Side-chain swaps in a minibinder against a PTS ascorbate transporter subunit

The binder covers a patch on subunit IIB of the PTS ascorbate transporter from Bacilli where a glycine-rich loop runs into a helix. That helix exposes leucine, isoleucine, methionine and asparagine side chains, and a phenylalanine from another loop lies alongside.

The target sequence, possibly one domain of the protein: MKKVLTVCGLGQGTSLILKMNVEQALADNDYQADVENTDLSAASSMNADYIFTSNEIAESLKEHSAKVIIINSFFDMEEINEAIQQNVD

The starting design, a 94-residue minibinder: SNMEIARLKKQIKGVYEKIVGQYKKAKAEAAGAPKKARDKIDRLHETARMTLQVVKKRKLTEDNLRTLLQEMKDFLNELKRLYRLAKKGELANQ

Backbone model:
């Protein structure tokens, strides 16, 4: 089972929504994964296969071993589904 | 309970209305600021608007609603902060 993180910036309160939407999109694509929302500092020390995040945060995760997937709108299910289809094995 | 869920949804909508007012003030004051700062103001408003749509459209627990209410309050406070920086001419540091 793959490990997925959703990471939002400090003081941004949308990590719950991104987690919920990523979980829905993974399920819609018949993909089993463990999704956890977390902050940037915790994410830096966690193992994951994929990280969904904003463009703002992605720069800070360049050295992370996970594949970083940038989502421009956390509310756009079409974008999230497409990102999963293109990036998640 | 259903009464507590309705109360939390009403509070979220009330905070959103304050966000709209504060957004207009911050956007106007930041008109001469760098694009990055102006975009942050626009993104806070858009994120708040879409959060309200999630509240309206999806079945959410009381705990989910309390989390989203706090997130909306945080958006409002950030808009107030950006407004104050814009008034001082200090928004370029964002």
């Amino acid at each position: 089972m793959k490990k997925v993180l959703t990471v939002c910036g400090l003081g941004q309160g949308t990590s719950l929504i991104l987690k919920m939407n990523v979980e829905q999109a993974l399920a819609d694509n018949d993909y089993q994964a463990d999704v956890e929302n977390t902050d940037l500092s915790a994410a830096s020390s966690m193992n994951a296969d994929y990280i969904f995040t904003s463009n703002e945060i992605a720069e800070s995760l360049k050295e992370h071993s996970a594949k970083v997937i940038i989502i421009n709108s956390f509310f756009d299910m079409e974008e999230i589904n497409e990102a999963i289809q293109q990036n998640v094995d | 309970s259903n009464m507590e869920i309705a109360r939390l949804k009403k509070q979220i909508k009330g905070v959103y209305e304050k966000i709209v007012g504060q957004y207009k003030k911050a956007k106007a004051e930041a008109a001469g600021a760098p694009k990055k700062a102006r975009d942050k103001i626009d993104r806070l408003h858009e994120t708040a608007r879409m959060t309200l749509q999630v509240v309206k459209k999806r079945k959410l627990t009381e705990d989910n609603l309390r989390t989203l209410l706090q997130e909306m309050k945080d958006f409002l406070n950030e808009l107030k902060r950006l407004y104050r920086l814009a008034k001082k001419g200090e928004l370029a540091n964002q």

The binder faces this patch with helix 2, helix 3 and the loop between them. All structures and binding outcomes here are computational estimates, and none has been measured. Each candidate is made from the running best, initially the starting design, and compared with it. Swaps are always in the binder.

Q: What does N64Q do in helix 3?

A: The predicted effect is about neutral, so the swap is not kept. Binder Asn64 only grazes target Leu16, and the longer glutamine brushes both Leu16 and Met20. Elsewhere, binder Leu44 meets target Gly11, while binder Glu71 and Phe75 engage target Thr14, with no evident net benefit.

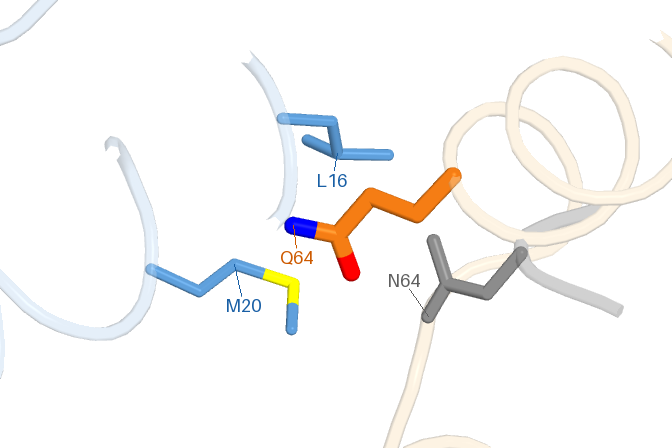
N64Q beside target Leu16 and Met20, with the old side chain gray, the new one orange and target residues blue. In every panel, a dashed line is a polar contact in that particular model; the discussion ignores those that don't recur across predictions.

Q: How does N64Q + F75M fare, with both swaps in helix 3?

A: It scores above the start and becomes the running best. Binder Phe75 hardly reached target Thr14, whereas Met75 lies against target Gln12 and Gly13. Binder Gln64 now rests on target Leu16, Glu71 hydrogen-bonds to that residue's backbone, and Thr47 meets target Thr14. Since N64Q alone changed little, the gain probably needs methionine, whose flexible chain may follow the target loop better than a rigid ring.

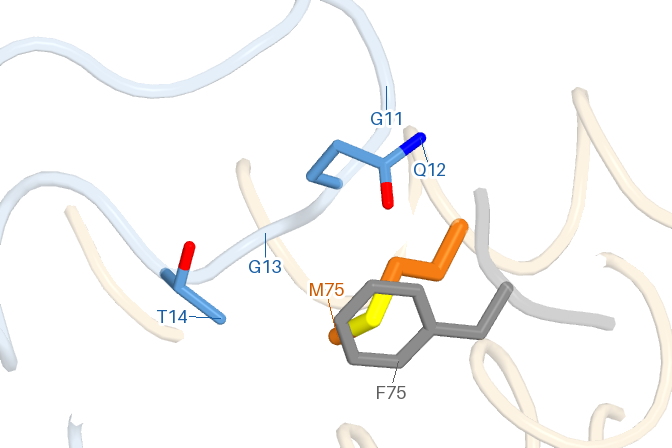
F75M beside target Gly11, Gln12, Gly13 and Thr14.

Q: What follows from R58S in the connecting loop?

A: The predicted effect is negative. Binder Arg58 lay against target Met20 and hydrogen-bonded to target Asn21, while serine, apparently too short, holds neither. Binder Glu71 also loses its bond to the backbone of target Leu16.

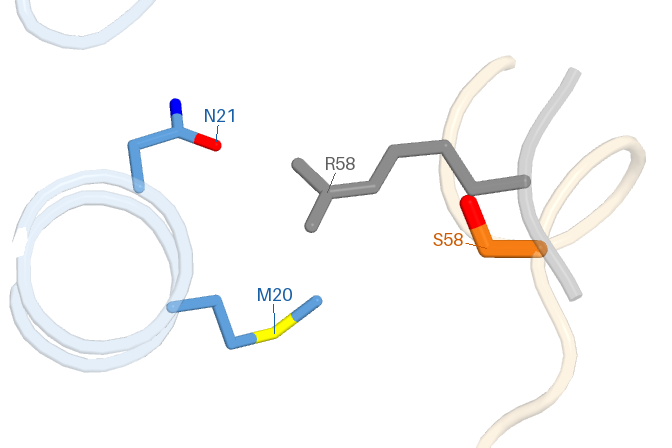
R58S beside target Met20 and Asn21.

Q: How does M75T in helix 3 compare?

A: This candidate is inferior by the score. Binder Met75 covered target Gln12 and Gly13, but threonine only skims target Gly11, suggesting that a short, branched side chain lacks the reach. Binder Thr47 also leaves target Phe75, and Gln64 leaves target Leu16.

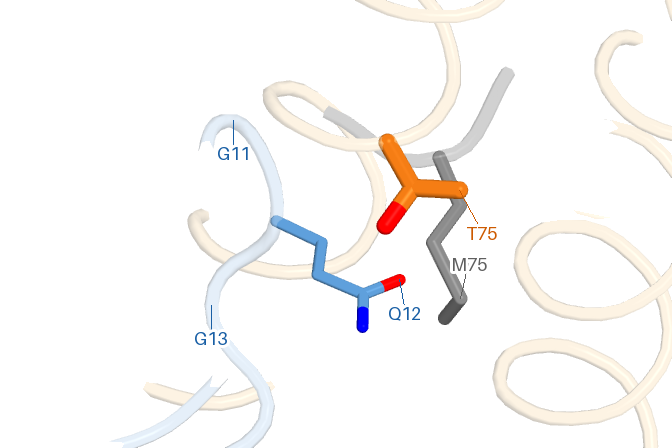
M75T near target Gly11, Gln12 and Gly13.

Q: What happens with R58E in the loop?

A: It scores far below the running best. Binder Arg58 engaged target Met20 and Asn21, but with glutamate the complex cannot be modelled reliably. A shorter side chain of opposite charge may be unable to fill arginine's role, though there are no dependable new contacts to confirm this.

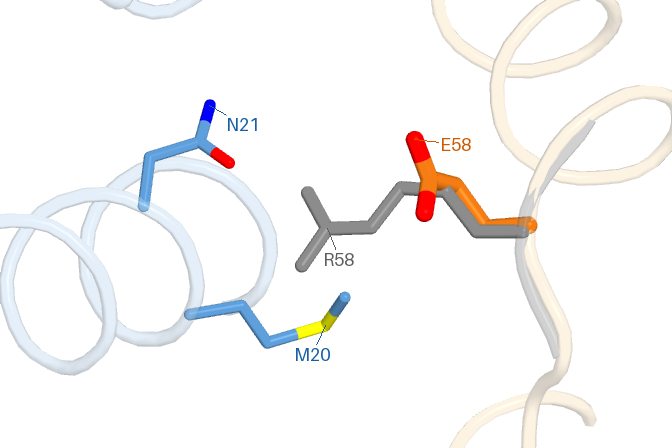
R58E near target Met20 and Asn21, with the variant laid onto the earlier design's pose.

Q: What of M50R + Q64R, which puts an arginine in each contacting helix?

A: The pair is expected to reduce affinity. Binder Arg50 still lies on target Phe75, as methionine did. Binder Arg64 keeps target Leu16, adds Met20 and forms a salt bridge with target Glu23. These contacts do not explain the decline, and neither swap can be blamed alone.

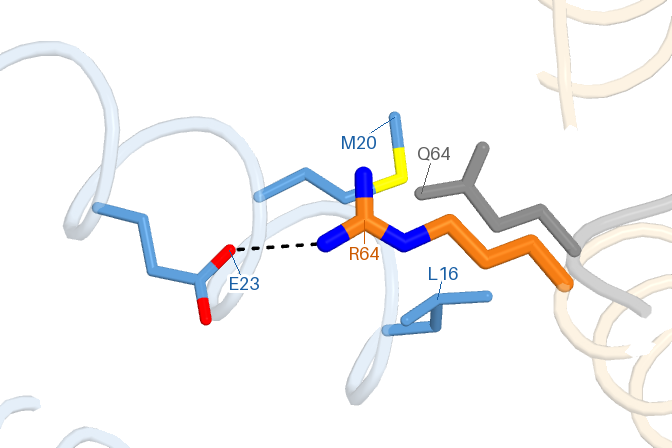
Q64R with target Leu16, Met20 and Glu23.

Q: Where does V54L in helix 2 rank?

A: It scores below the running best. Binder Val54 rested against target Phe75, and leucine rests against target Ile17 instead. Both side chains are hydrophobic, so the difference probably lies in shape, with compact valine fitting this space better.

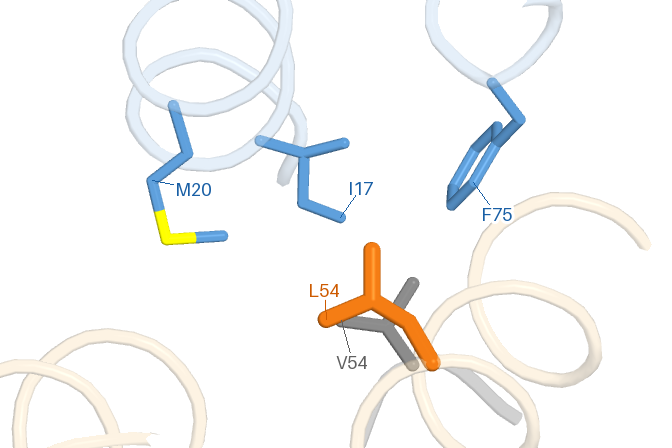
V54L among target Ile17, Met20 and Phe75.

Q: What does L60E do in the loop?

A: Its predicted effect is negative. Binder Leu60 made a nonpolar contact with target Met20, whereas glutamate, whose charge probably favors water, finds no lasting partner. A salt bridge appears between binder Arg43 and target Glu56, but binder Met75 leaves target Gln12 and Gly13, and Glu71 loses its backbone bond to target Leu16.

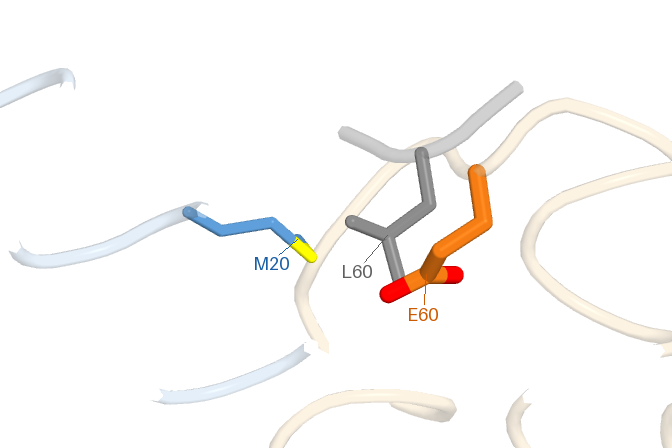
L60E beside target Met20.

Q: How does L68N in helix 3 turn out?

A: It is far inferior by the score. Binder Leu68 sat against target Leu16 and Ile17, and the asparagine variant has no trustworthy bound arrangement. A likely reason is that a polar amide gives up water here without finding hydrogen-bond partners on those hydrocarbon side chains.

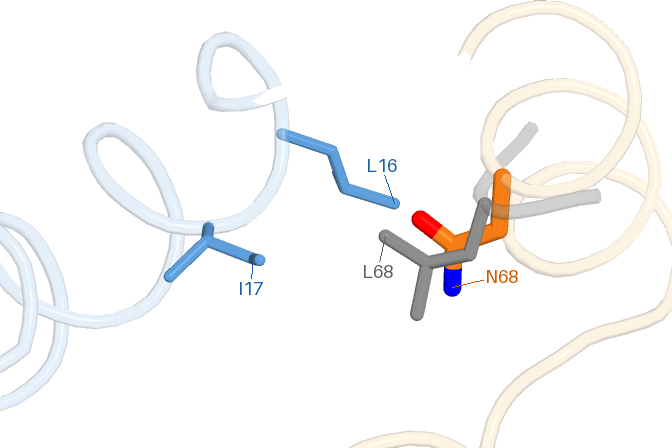
L68N with target Leu16 and Ile17.

Q: What comes of E71Q in helix 3?

A: This swap is expected to reduce affinity. Binder Glu71 touched target Gly13 and hydrogen-bonded to the backbone of Leu16, while glutamine shifts its contact and bond to target Thr14. Binder Thr47 loses target Thr14, and Met75 loses target Gln12. The first turn of a helix exposes backbone NH groups and carries a partial positive charge, so this site plausibly prefers a carboxylate to a neutral amide.

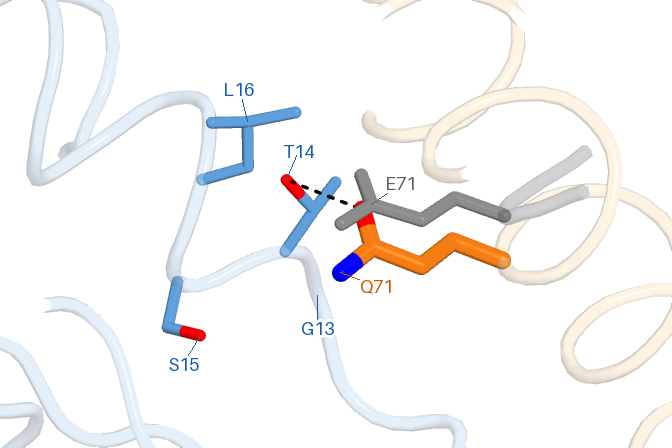
E71Q beside target Gly13, Thr14, Ser15 and Leu16.

Q: How does T47R in helix 2 fare?

A: The candidate scores below the running best. Binder Thr47 touched target Thr14 and Phe75, but arginine retains only Thr14, and binder Met75 slips off target Gln12. A long, charged side chain may fit poorly where threonine spans the gap.

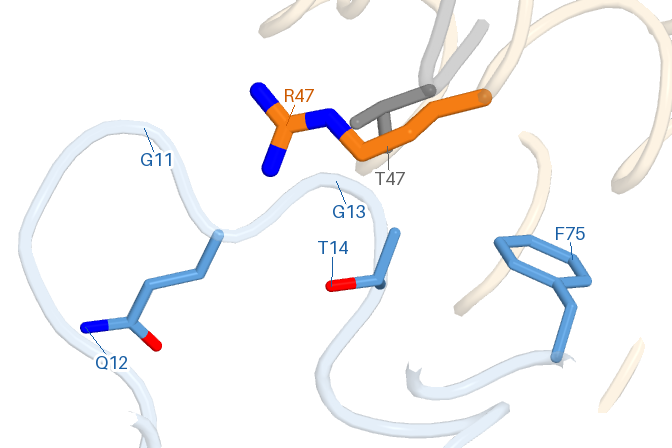
T47R with target Gly11 through Thr14 and Phe75.

Q: What is the result of E71T in helix 3?

A: The predicted effect is strongly negative. Binder Glu71 reached target Gly13 and the Leu16 backbone, but with threonine the binder cannot be placed with confidence. Threonine lacks both charge and length, which may be why it costs more than glutamine.

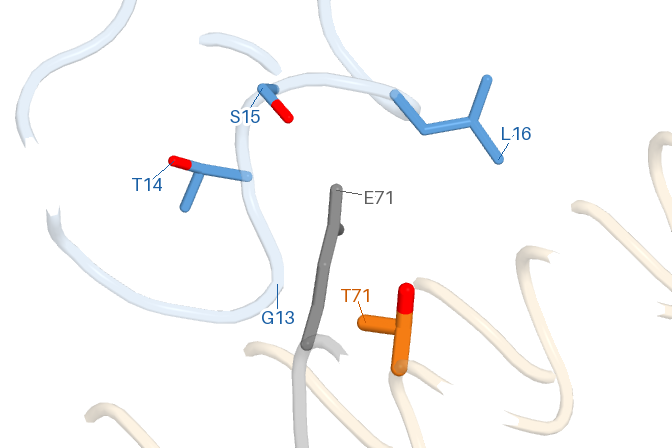
E71T near target Gly13, Thr14, Ser15 and Leu16.

Q: What does Q64L do in helix 3?

A: It is expected to reduce affinity sharply. Binder Gln64 leaned on target Leu16, and the leucine variant yields no reliable complex. Leucine would seem a natural match for that nonpolar neighbor, so the contacts leave this result unexplained.

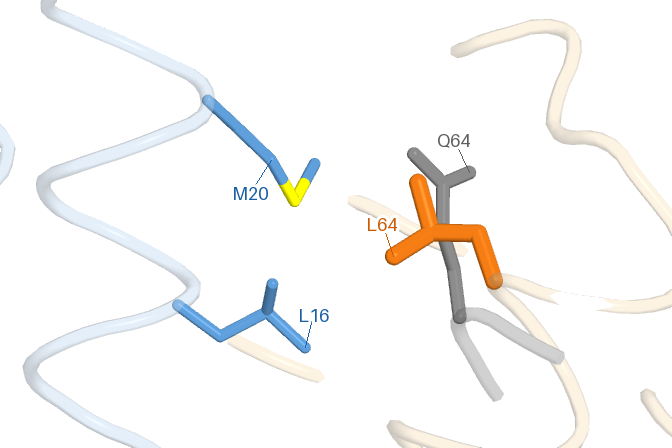
Q64L beside target Leu16 and Met20.

Q: How does K40S in helix 2 compare?

A: It is superior by the score and joins N64Q + F75M in the running best. Binder Lys40 only grazed target Gln12, and serine makes no persistent contact. Removing a long, charged side chain from the rim may relieve a penalty, but no new contact accounts for the gain.

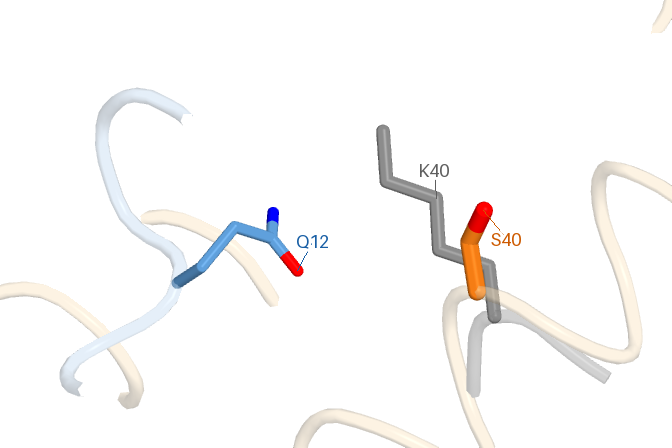
K40S near target Gln12.

Q: What happens with V54F + Q64M, in helices 2 and 3?

A: Together they score far below the running best. Binder Phe54 keeps valine's current contacts with target Ile17 and Phe75 and adds Met20, while position 64 trades target Leu16 for Met20. Binder Thr51 gains target Ile17 and Glu71 bonds to target Ser15, but Thr47 loses target Phe75. Crowding at 54 and lost polarity at 64 would each fit earlier candidates, and this pair cannot separate them.

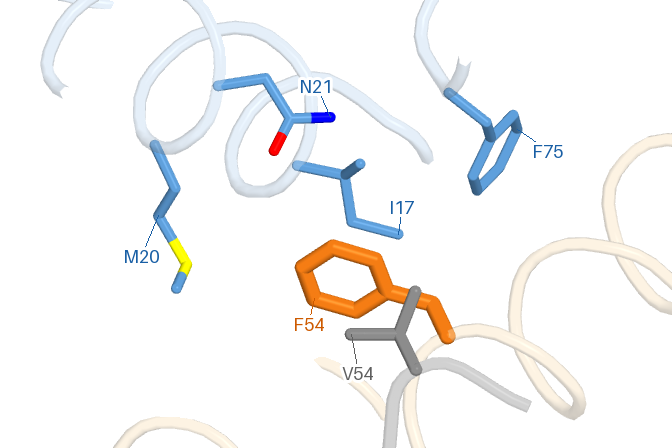
V54F among target Ile17, Met20, Asn21 and Phe75.

Q: Where does K36E + M50G rank, with both swaps in helix 2?

A: It is markedly inferior by the score. Binder position 36 has no stable target contact before or after. Binder Met50 covered target Phe75, which glycine scarcely reaches. Binder Met75 comes off target Gln12 and Gly13, and Glu71 moves from target Gly13 to Thr14. Glycine removes nonpolar surface and may loosen the helix, although the charge reversal could also contribute.

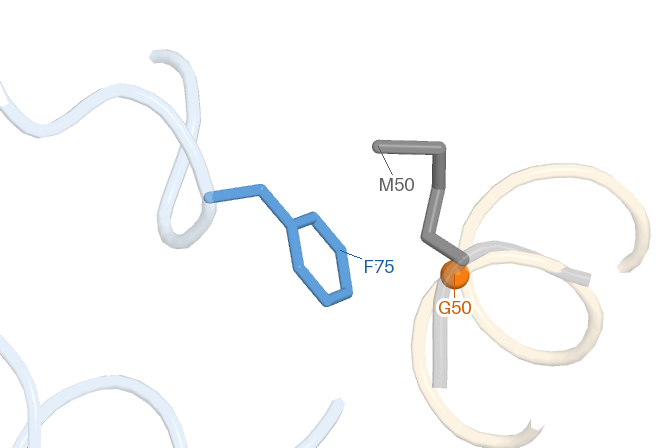
M50G beside target Phe75.

Q: What follows from T67F + E71S in helix 3?

A: The predicted effect is negative and large. Binder Thr67 lay against target Leu16 while Glu71 bonded to its backbone, and the new pair leaves the binding arrangement uncertain. Losing the carboxylate fits the other results at 71, but the bulky ring at 67 may share the blame.

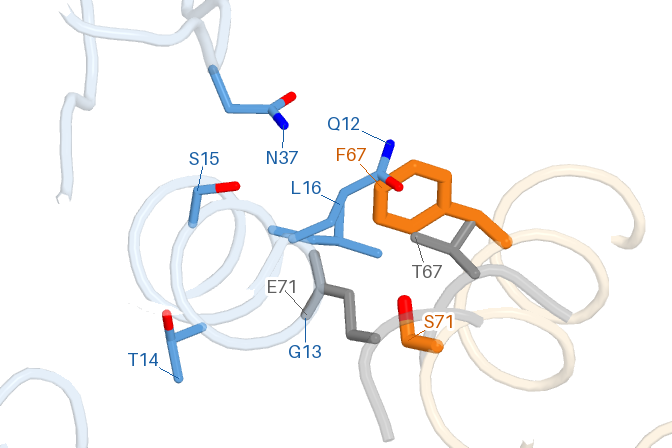
T67F + E71S with target Gln12 through Leu16 and Asn37.

Q: How does L68F in helix 3 turn out?

A: It is expected to enhance affinity and is carried into the running best. Binder Phe68 keeps leucine's contacts with target Leu16 and Ile17 and extends to Met20. The larger ring appears to cover this hydrophobic face more fully, consistent with the poor showing of polar asparagine.

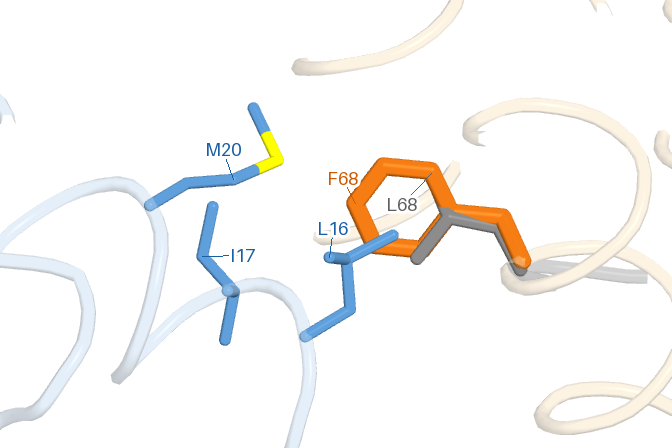
L68F with target Leu16, Ile17 and Met20.

Q: What does R58P do in the loop?

A: This candidate scores far below the running best. Binder Arg58 hydrogen-bonded to target Asn21, whereas proline makes no lasting contact. Binder Val54 also loses target Phe75, and Glu71 loses a bond to the backbone of target Ser15. Proline cannot donate a hydrogen bond, and its rigid ring may also reshape the loop.

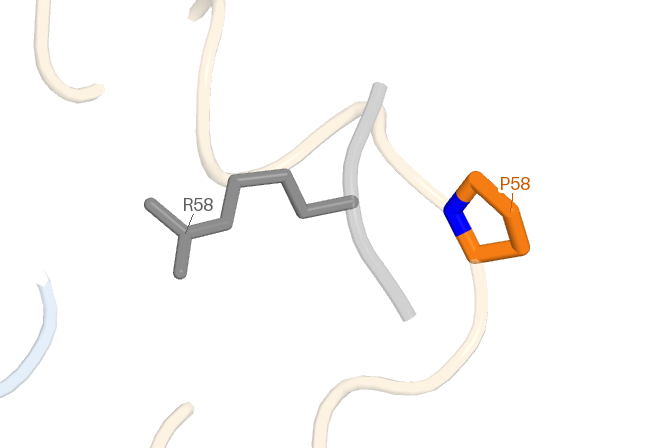
R58P with the old binder laid onto the new pose and no target residue close enough to draw.

The overall best carries K40S + N64Q + L68F + F75M. It scores far above the start, and its interface is predicted with confidence.

Its sequence: SNMEIARLKKQIKGVYEKIVGQYKKAKAEAAGAPKKARDSIDRLHETARMTLQVVKKRKLTEDQLRTFLQEMKDMLNELKRLYRLAKKGELANQ

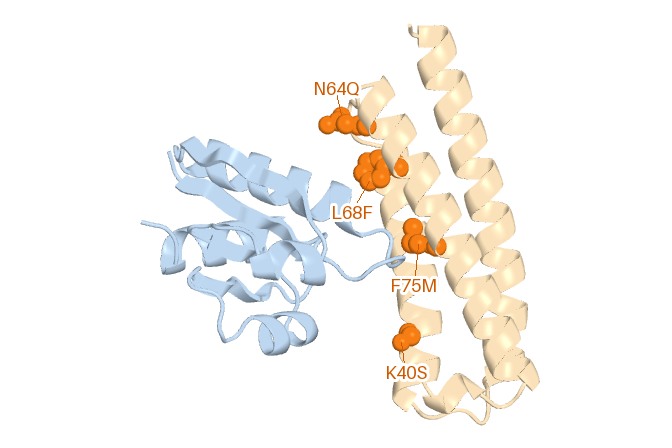
The whole final complex, with the target pale blue, the binder pale orange and side chains that differ from the start as orange spheres.

Against this target, the predictions favor nonpolar cover for the exposed helix face. Binder Phe68 spans target Leu16, Ile17 and Met20, supported by Leu60 on target Met20 and by Thr67 and Gln64 on target Leu16. Target Phe75 is met by binder Met50 and the compact Thr47 and Val54. Along the target loop, a flexible methionine at binder position 75 suits Gln12 and Gly13, with binder Leu44 also touching Gln12 and serine preferred to lysine at nearby position 40.

The favored polar anchors are binder Glu71, bonded to the backbone of target Ser15 and Leu16, and binder Arg58, bonded to target Asn21. The predictions argue against replacing either anchor, putting polar groups at binder positions 60 or 68, enlarging 47 or 54, shortening 75 to threonine, or placing leucine at 64. They favor side chains matched to each site in shape and polarity over simply adding contacts.